# Mutating a nanobody against a CENP-V/GFA domain protein

The nanobody covered a surface of loops, strands and a C-terminal helical segment on its target, a CENP-V/GFA domain-containing protein from Pseudomonas. Much of this surface was nonpolar, with polar side chains and exposed backbone interspersed.

Target sequence: MAIYACHCRDCQTWSGSSFAMHALMPEDAFTVSGEPVEYAYDEGGQHSVHSLCGVCHTRLYNTTSAAPGMKVLRVGTLDRSPDVTPMAHIWVKHKQPWLLLPAGVPSWPQSPSPEGFAQALSNAG

Starting nanobody: QVQLQESGGGLVQPGGSLRLSCAASGSLFGLYAEGWYRQAPGKQREPVAISFPDGSTYYAEPVKGRFTISRDNAQNKVYLQMNSLKPEDTAVYYCWLFWLQTRTASWGQGTQVTVSS

Computed backbone of the complex, before any changes:
């Protein structure tokens, strides 16, 4: 599972936080407990379904017709979230100015190329 | 704006091998997952093999150990090596890119793979 922090303004808004941590996972690699509340919408020819905790309404994950059989997770909602750290930071040109990024973790002003991302993760490893 | 074109499909006997290739043209900017989906007649499109930006991979259970996804960065191509093919692998195979930040996809037009005697 590849976990990264996005500091773009859309991700700040979408998460309600200074940055968002994302993961794309296959549905069969992910277990959901409880009964989430769902919210569906259509935009730009894509059908998306957001799943929220049925008690506190925290956004847990979403699905989209653009990635059938996959879930996009809000990493902070995982039971194992304390065991997970971002392997990279992207869009740091919009990073909140008070944040200090960890040394040795790669960062980019915007998005890296797939090659640059993979190489940076190997070097940090 | 990214266009994807598959090649390498065809008719093959059970137990045979094929190598699918996907060429991407246009601007490849951003963070994305890439890979292969398939759609058999009367079924929904399903993921087959996915390469994530961290270099990790996903394979659907029916293809584990038989299919391998790989990338040629110099030619900007992604491949699906399909070994020990079975009639159940008969489907249209689609190349796929998914932009993680925008949650949007680019799809190829598909290439037919037929496994039969």
């Amino acid at each position: 599972m590849a976990i990264y922090a996005c500091h773009c303004r859309d991700c700040q808004t979408w998460s309600g936080s200074s940055f968002a941590m994302h993961a794309l996972m296959p549905e069969d690699a992910f277990t959901v407990s409880g009964e989430p509340v769902e919210y569906a919408y259509d935009e730009g020819g894509q059908h998306s379904v957001h799943s929220l905790c049925g008690v506190c309404h925290t956004r847990l994950y979403n699905t989209t017709s653009a990635a059938p059989g996959m879930k996009v997770l809000r990493v902070g909602t995982l039971d194992r979230s304390p065991d997970v750290t971002p392997m990279a930071h992207i869009w740091v040109k919009h990073k909140q100015p008070w944040l200090l990024l960890p040394a040795g973790v790669p960062s980019w002003p915007q998005s890296p190329s797939p090659e640059g991302f993979a190489q940076a993760l190997s070097n940090a490893g | 704006q990214v266009q994807l074109q598959e090649s390498g499909g065809g008719l093959v006997q059970p137990g045979g091998s094929l190598r699918l290739s996907c060429a991407a043209s246009g601007s490849l900017f951003g963070l994305y997952a890439e890979g292969w989906y398939r759609q058999a007649p009367g079924k929904q499109r399903e993921p087959v093999a996915i390469s994530f930006p961290d270099g990790s991979t996903y394979y659907a259970e029916p293809v584990k150990g038989r299919f391998t996804i790989s990338r040629d960065n110099a030619q900007n191509k992604v491949y699906l090596q399909m070994n020990s093919l079975k009639p159940e692998d008969t489907a249209v195979y689609y190349c796929w890119l998914f932009w993680l930040q925008t949650r949007t996809a680019s799809w190829g037009q598909g290439t037919q793979v037929t496994v039969s005697s």

Residues are numbered sequentially along each chain, without an antibody numbering scheme. All structures and effects were computed, and none was confirmed by experiment. Each design was made from and compared with the reference, the best design up to that point. Mutations always refer to the binder.

## Design 1: Y58L, F98D, L100F

With Y58L, F98D and L100F, the binder was predicted to bind far worse, and all were discarded. In the reference, CDR2's Tyr58 touched target Pro26 and Asp28, while CDR3's Phe98 and Leu100 covered a nonpolar patch around target Leu24. Burying aspartate there was plausibly costly, but no reliable pose emerged and no mutation was tested alone.

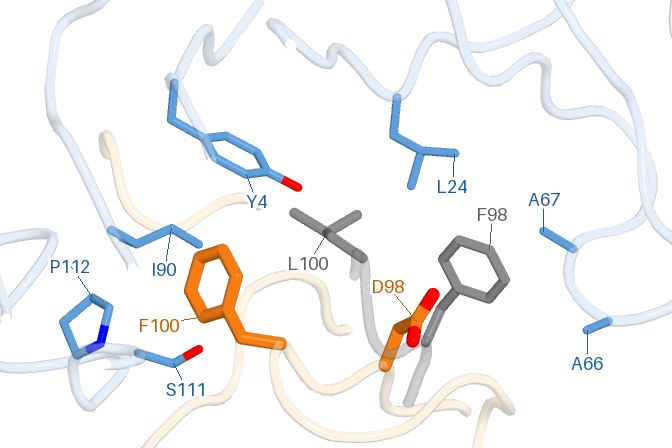
F98D and L100F are overlaid on the earlier pose near target Tyr4, Leu24 and Ala66, with old side chains gray, new ones orange and target residues blue. These views use one predicted model apiece and draw its polar contacts as dashes; some don't hold up in repeat predictions, and the text doesn't count them.

## Design 2: Y32I, F98W, Q101L

With Y32I, F98W and Q101L, binding was expected to be poorer, so the reference stood. CDR1's Tyr32 had touched target Pro114, and CDR3's Gln101 had hydrogen-bonded to target Trp91. Leucine cannot make that side-chain bond, and tryptophan may have crowded Phe98's site, but the uncertain pose left the cause open.

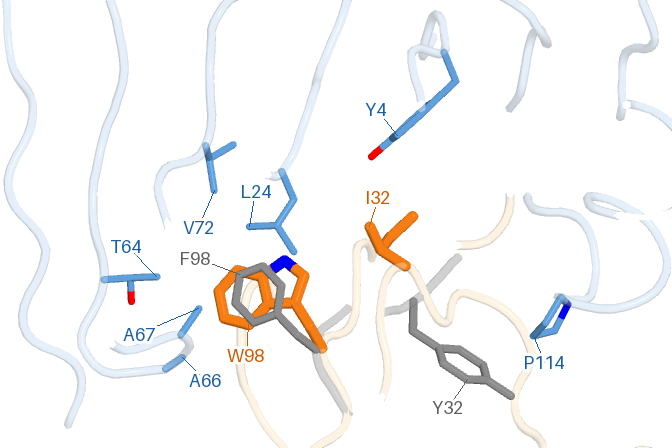
F98W and Y32I are overlaid on the earlier pose with target Leu24, Ala66, Val72 and Pro114.

## Design 3: T57L, Q101R, R103Q

When the binder carried T57L, Q101R and R103Q, its predicted affinity rose, and this design became the reference. In CDR3, Arg101 replaced the hydrogen bond to target Trp91 with packing, still touched Cys6 and added a backbone bond to Tyr4. Gln103 gave up target Trp14 but kept Val72 and a backbone bond to Gln46, and its amide gained a hydrogen bond to Asn62.

CDR2 position 57 made no stable contact before or after, and Tyr58 lost its bond to target Asp28. The new CDR3 bonds may explain the gain, though no mutation could be credited individually.

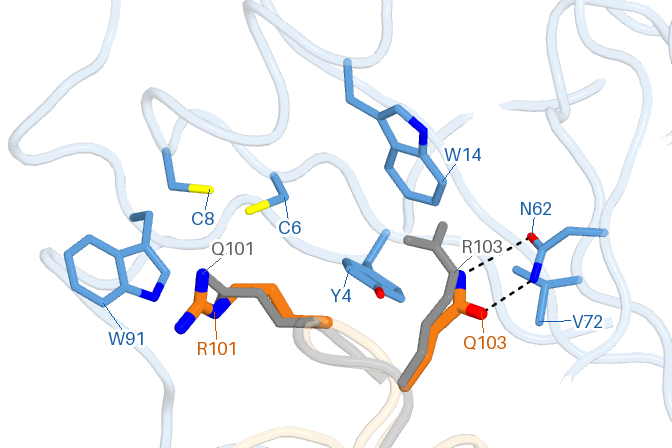
R103Q and Q101R are shown with target Tyr4, Cys6, Trp14, Asn62 and Trp91.

## Design 4: I50R

For binding, I50R was predicted to be detrimental, and it was dropped. Like isoleucine, this CDR2 arginine lay against target Met70, and it added a hydrogen bond to the Pro68 backbone. CDR1 also rearranged, with Leu31 leaving target Tyr4, Pro112 and Phe117. The new bond apparently could not offset that loss or the cost of a charge beside methionine.

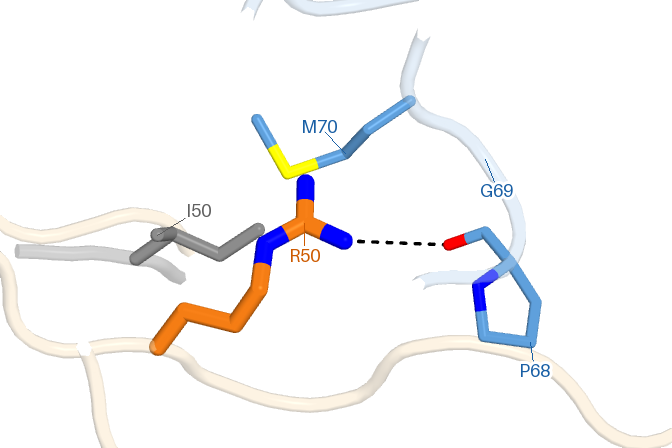
I50R is shown with target Pro68, Gly69 and Met70.

## Design 5: Q103L

With Q103L, the binder was predicted to bind worse, so Gln103 stayed. Leucine preserved the backbone bond to target Gln46 and the contact with Val72, but could not hydrogen-bond to Asn62. Binder Leu31 also left target Pro112. The comparison suggested that the glutamine amide contributed something a nonpolar group could not.

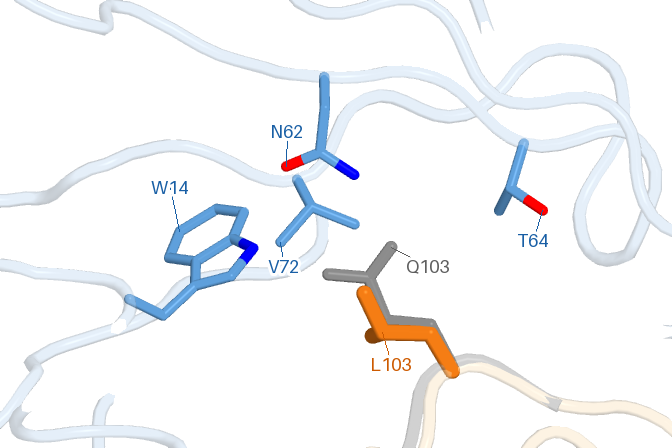
Q103L is shown with target Trp14, Asn62, Thr64 and Val72.

## Design 6: Y32M

With Y32M, binding was expected to be comparable, and the reference was retained. Methionine rested against target Pro114 as tyrosine had. In this arrangement of CDR1, a flexible nonpolar chain seemed to serve as well as a ring.

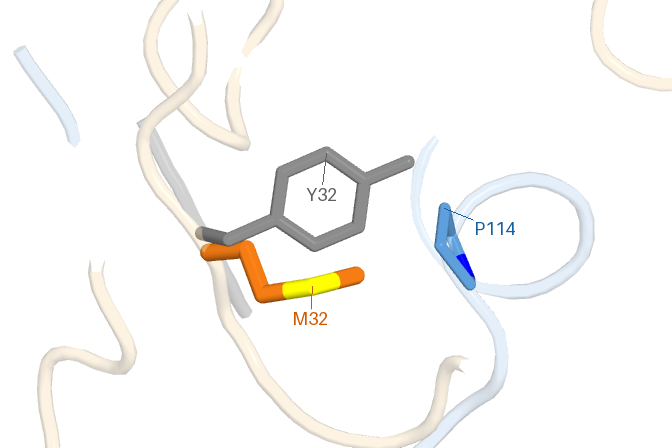
Y32M is shown with target Pro114.

## Design 7: L100I, R101P, Q103E

When the binder carried L100I, R101P and Q103E, its predicted affinity fell, and none was kept. The pose shifted. Positions 100 and 101 both lost backbone bonds to target Tyr4, and Pro101 touched Ile90 and Pro112 instead of Cys6 and Trp91. Glu103 kept its hydrogen bonds but left target Val72. Proline lacks a backbone NH and may have distorted CDR3, although its effect was not isolated.

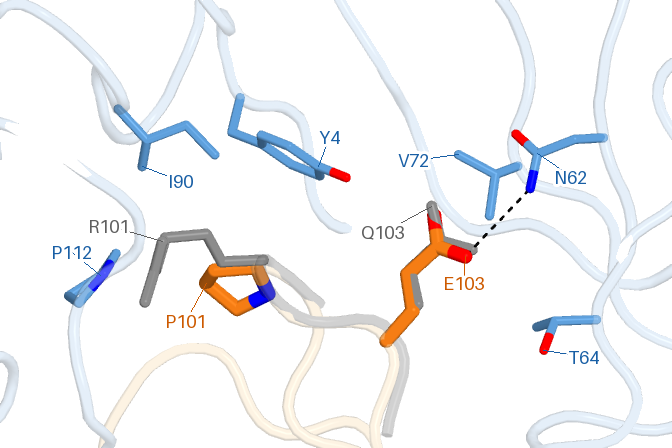
Q103E and R101P are shown with target Tyr4, Asn62, Ile90 and Pro112, with the old binder overlaid on the new pose.

## Design 8: Y58F

For binding, Y58F was predicted to be neutral, and Tyr58 remained. Either ring lay against target Pro26. The hydroxyl therefore appeared dispensable, consistent with its bond to target Asp28 having already disappeared.

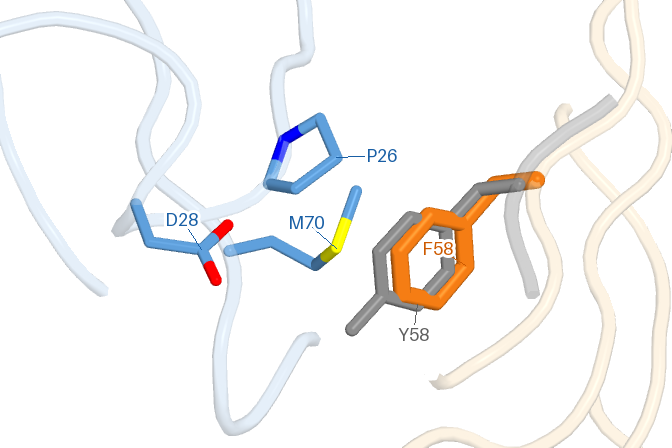
Y58F is shown with target Pro26, Asp28 and Met70.

## Design 9: L31I

With L31I, the binder was predicted to bind better, and the mutation entered the reference. This CDR1 isoleucine touched target Tyr4, Pro112 and Phe117, just as leucine had. The visible gain lay in CDR3, where Leu100 now reached target His22, Ala23 and Val72. Branching nearer the backbone may have helped the loops settle more closely.

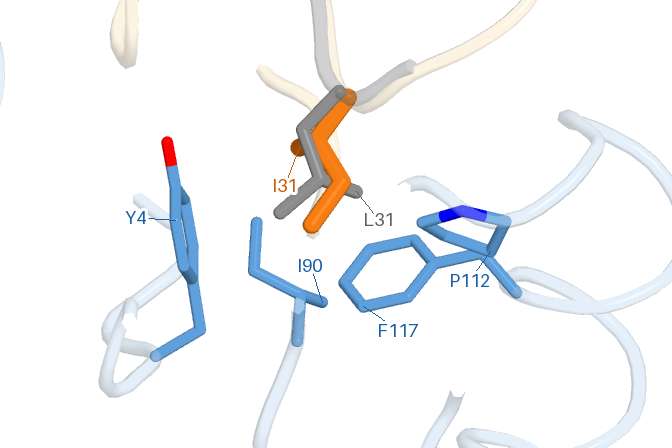
L31I is shown with target Tyr4, Ile90, Pro112 and Phe117.

## Design 10: F29D

With F29D, binding was expected to be far better, making this the new reference. CDR1's Phe29 had touched target Pro112 and Ser113, whereas aspartate kept only Pro112 and formed no salt bridge. Binder Ile31 withdrew from its partners, while Tyr32 gained packing against target Ala2 and Tyr4 and a hydrogen bond to the Ala2 backbone. The benefit was probably indirect, with the small polar residue favoring a different loop arrangement.

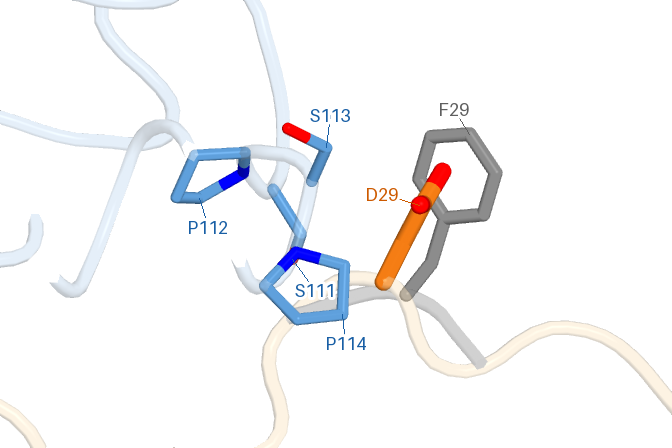
F29D is shown with target Ser111, Pro112, Ser113 and Pro114.

## Design 11: Y32I

When the binder carried Y32I, its predicted affinity fell, and tyrosine was retained. Isoleucine still touched target Ala2 and Tyr4, but lost Leu24 and the bond to the Ala2 backbone. Position 32 had tolerated methionine beside target Pro114, yet its new surroundings apparently rewarded tyrosine's reach and hydroxyl.

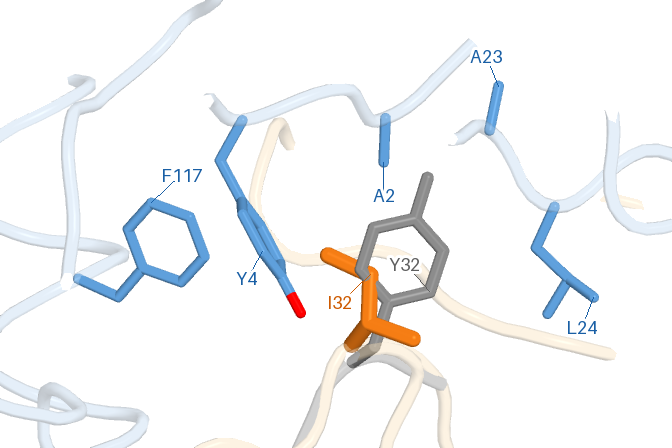
Y32I is shown with target Ala2, Tyr4, Leu24 and Phe117.

## Design 12: A105I

For binding, A105I was predicted to be strongly detrimental, and it was discarded. The larger CDR3 side chain added target Ala67 to its contact with Ala66, but CDR2's Pro53 and Asp54 lost their hold on target Ala2. Extra bulk against this loop may have levered the binder out of position.

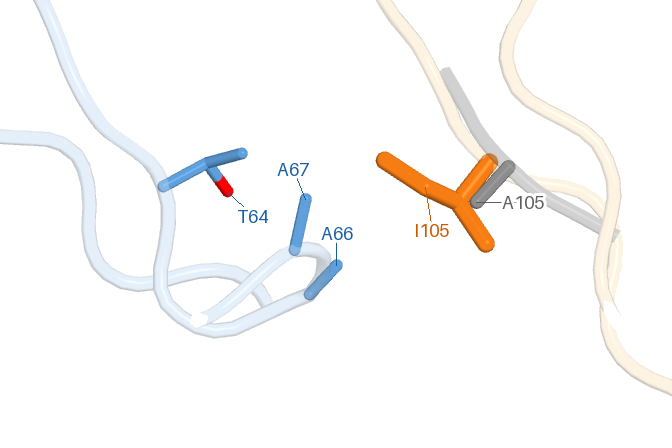
A105I is shown with target Thr64, Ala66 and Ala67.

## Design 13: Y58K

With Y58K, the binder was predicted to bind far worse, so the reference stood. Lysine kept the contact with target Pro26 and formed a salt bridge with Asp28. However, binder Phe52 left target Leu24, and Asp54 lost its bond to the Ala2 backbone. Since phenylalanine had been tolerated, an aromatic ring probably supported CDR2 better than the ion pair did.

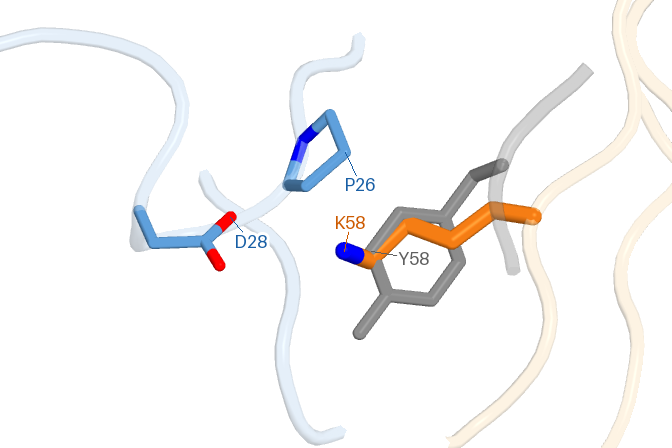
Y58K is shown with target Pro26 and Asp28.

## Design 14: L28I

With L28I, binding was expected to be comparable, and Leu28 stayed. Both isomers touched target Pro114, suggesting that this CDR1 contact was insensitive to where the side chain branched.

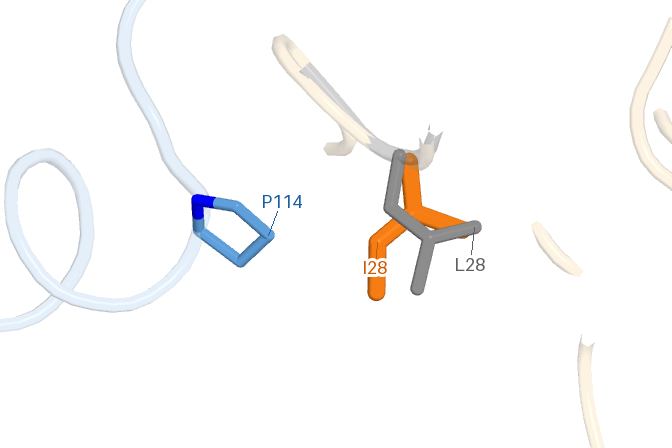
L28I is shown with target Pro114.

## Design 15: D29M, Y32M, Q103T

When the binder carried D29M, Y32M and Q103T, its predicted affinity fell sharply, and all were rejected. Met29 regained target Ser113, but Met32 kept only Tyr4, losing Ala2 and Leu24. The shorter Thr103 merely grazed the target, without its predecessor's bonds to Gln46 and Asn62. Both loops thus lost polar anchors, though each mutation's share was unresolved.

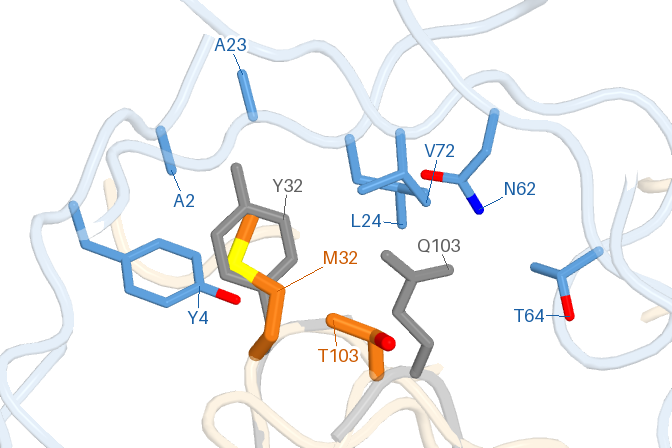
Y32M and Q103T are shown with target Ala2, Tyr4, Leu24, Asn62 and Val72.

## What the target favored

Design 10 was the best overall, carrying F29D, L31I, T57L, Q101R and R103Q. It had a confidently modelled interface and was predicted to bind far better than the starting nanobody.

Final nanobody: QVQLQESGGGLVQPGGSLRLSCAASGSLDGIYAEGWYRQAPGKQREPVAISFPDGSLYYAEPVKGRFTISRDNAQNKVYLQMNSLKPEDTAVYYCWLFWLRTQTASWGQGTQVTVSS

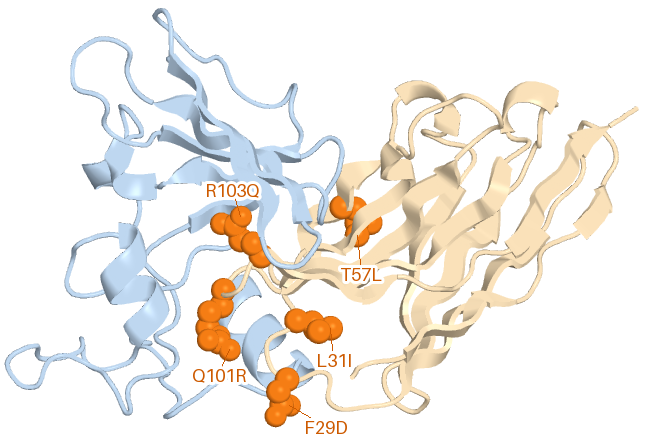
The final complex is shown with the target pale blue, the binder pale orange and the mutated side chains as orange spheres.

The predictions favored a nonpolar core, with binder Phe52, Phe98 and Leu100 around target Tyr4, Leu24 and Val72, and Ile50 on Met70. Binder Tyr37, Trp96, Trp107 and a small Ala105 covered the target loop from Ala66 to Pro68. Position 58 suited an aromatic ring against target Pro26, and position 28 accepted leucine or isoleucine against Pro114.

Hydrogen bonds secured this core: binder Tyr32 and Asp54 to target Ala2, Gly30 to Pro112, Arg101 to Tyr4, and Gln103 to Gln46 and Asn62. Aspartate at 29 and isoleucine at 31 were favored, apparently through their influence on other binder residues.

The predictions argued against arginine at 50, lysine at 58, bulk at 105, and nonpolar replacements for Gln103 or for Tyr32 once it reached target Ala2. Replacing Phe98 or placing proline at 101 was disfavored only in combination with other mutations. A new local contact was generally a poor trade when it disturbed the fit elsewhere.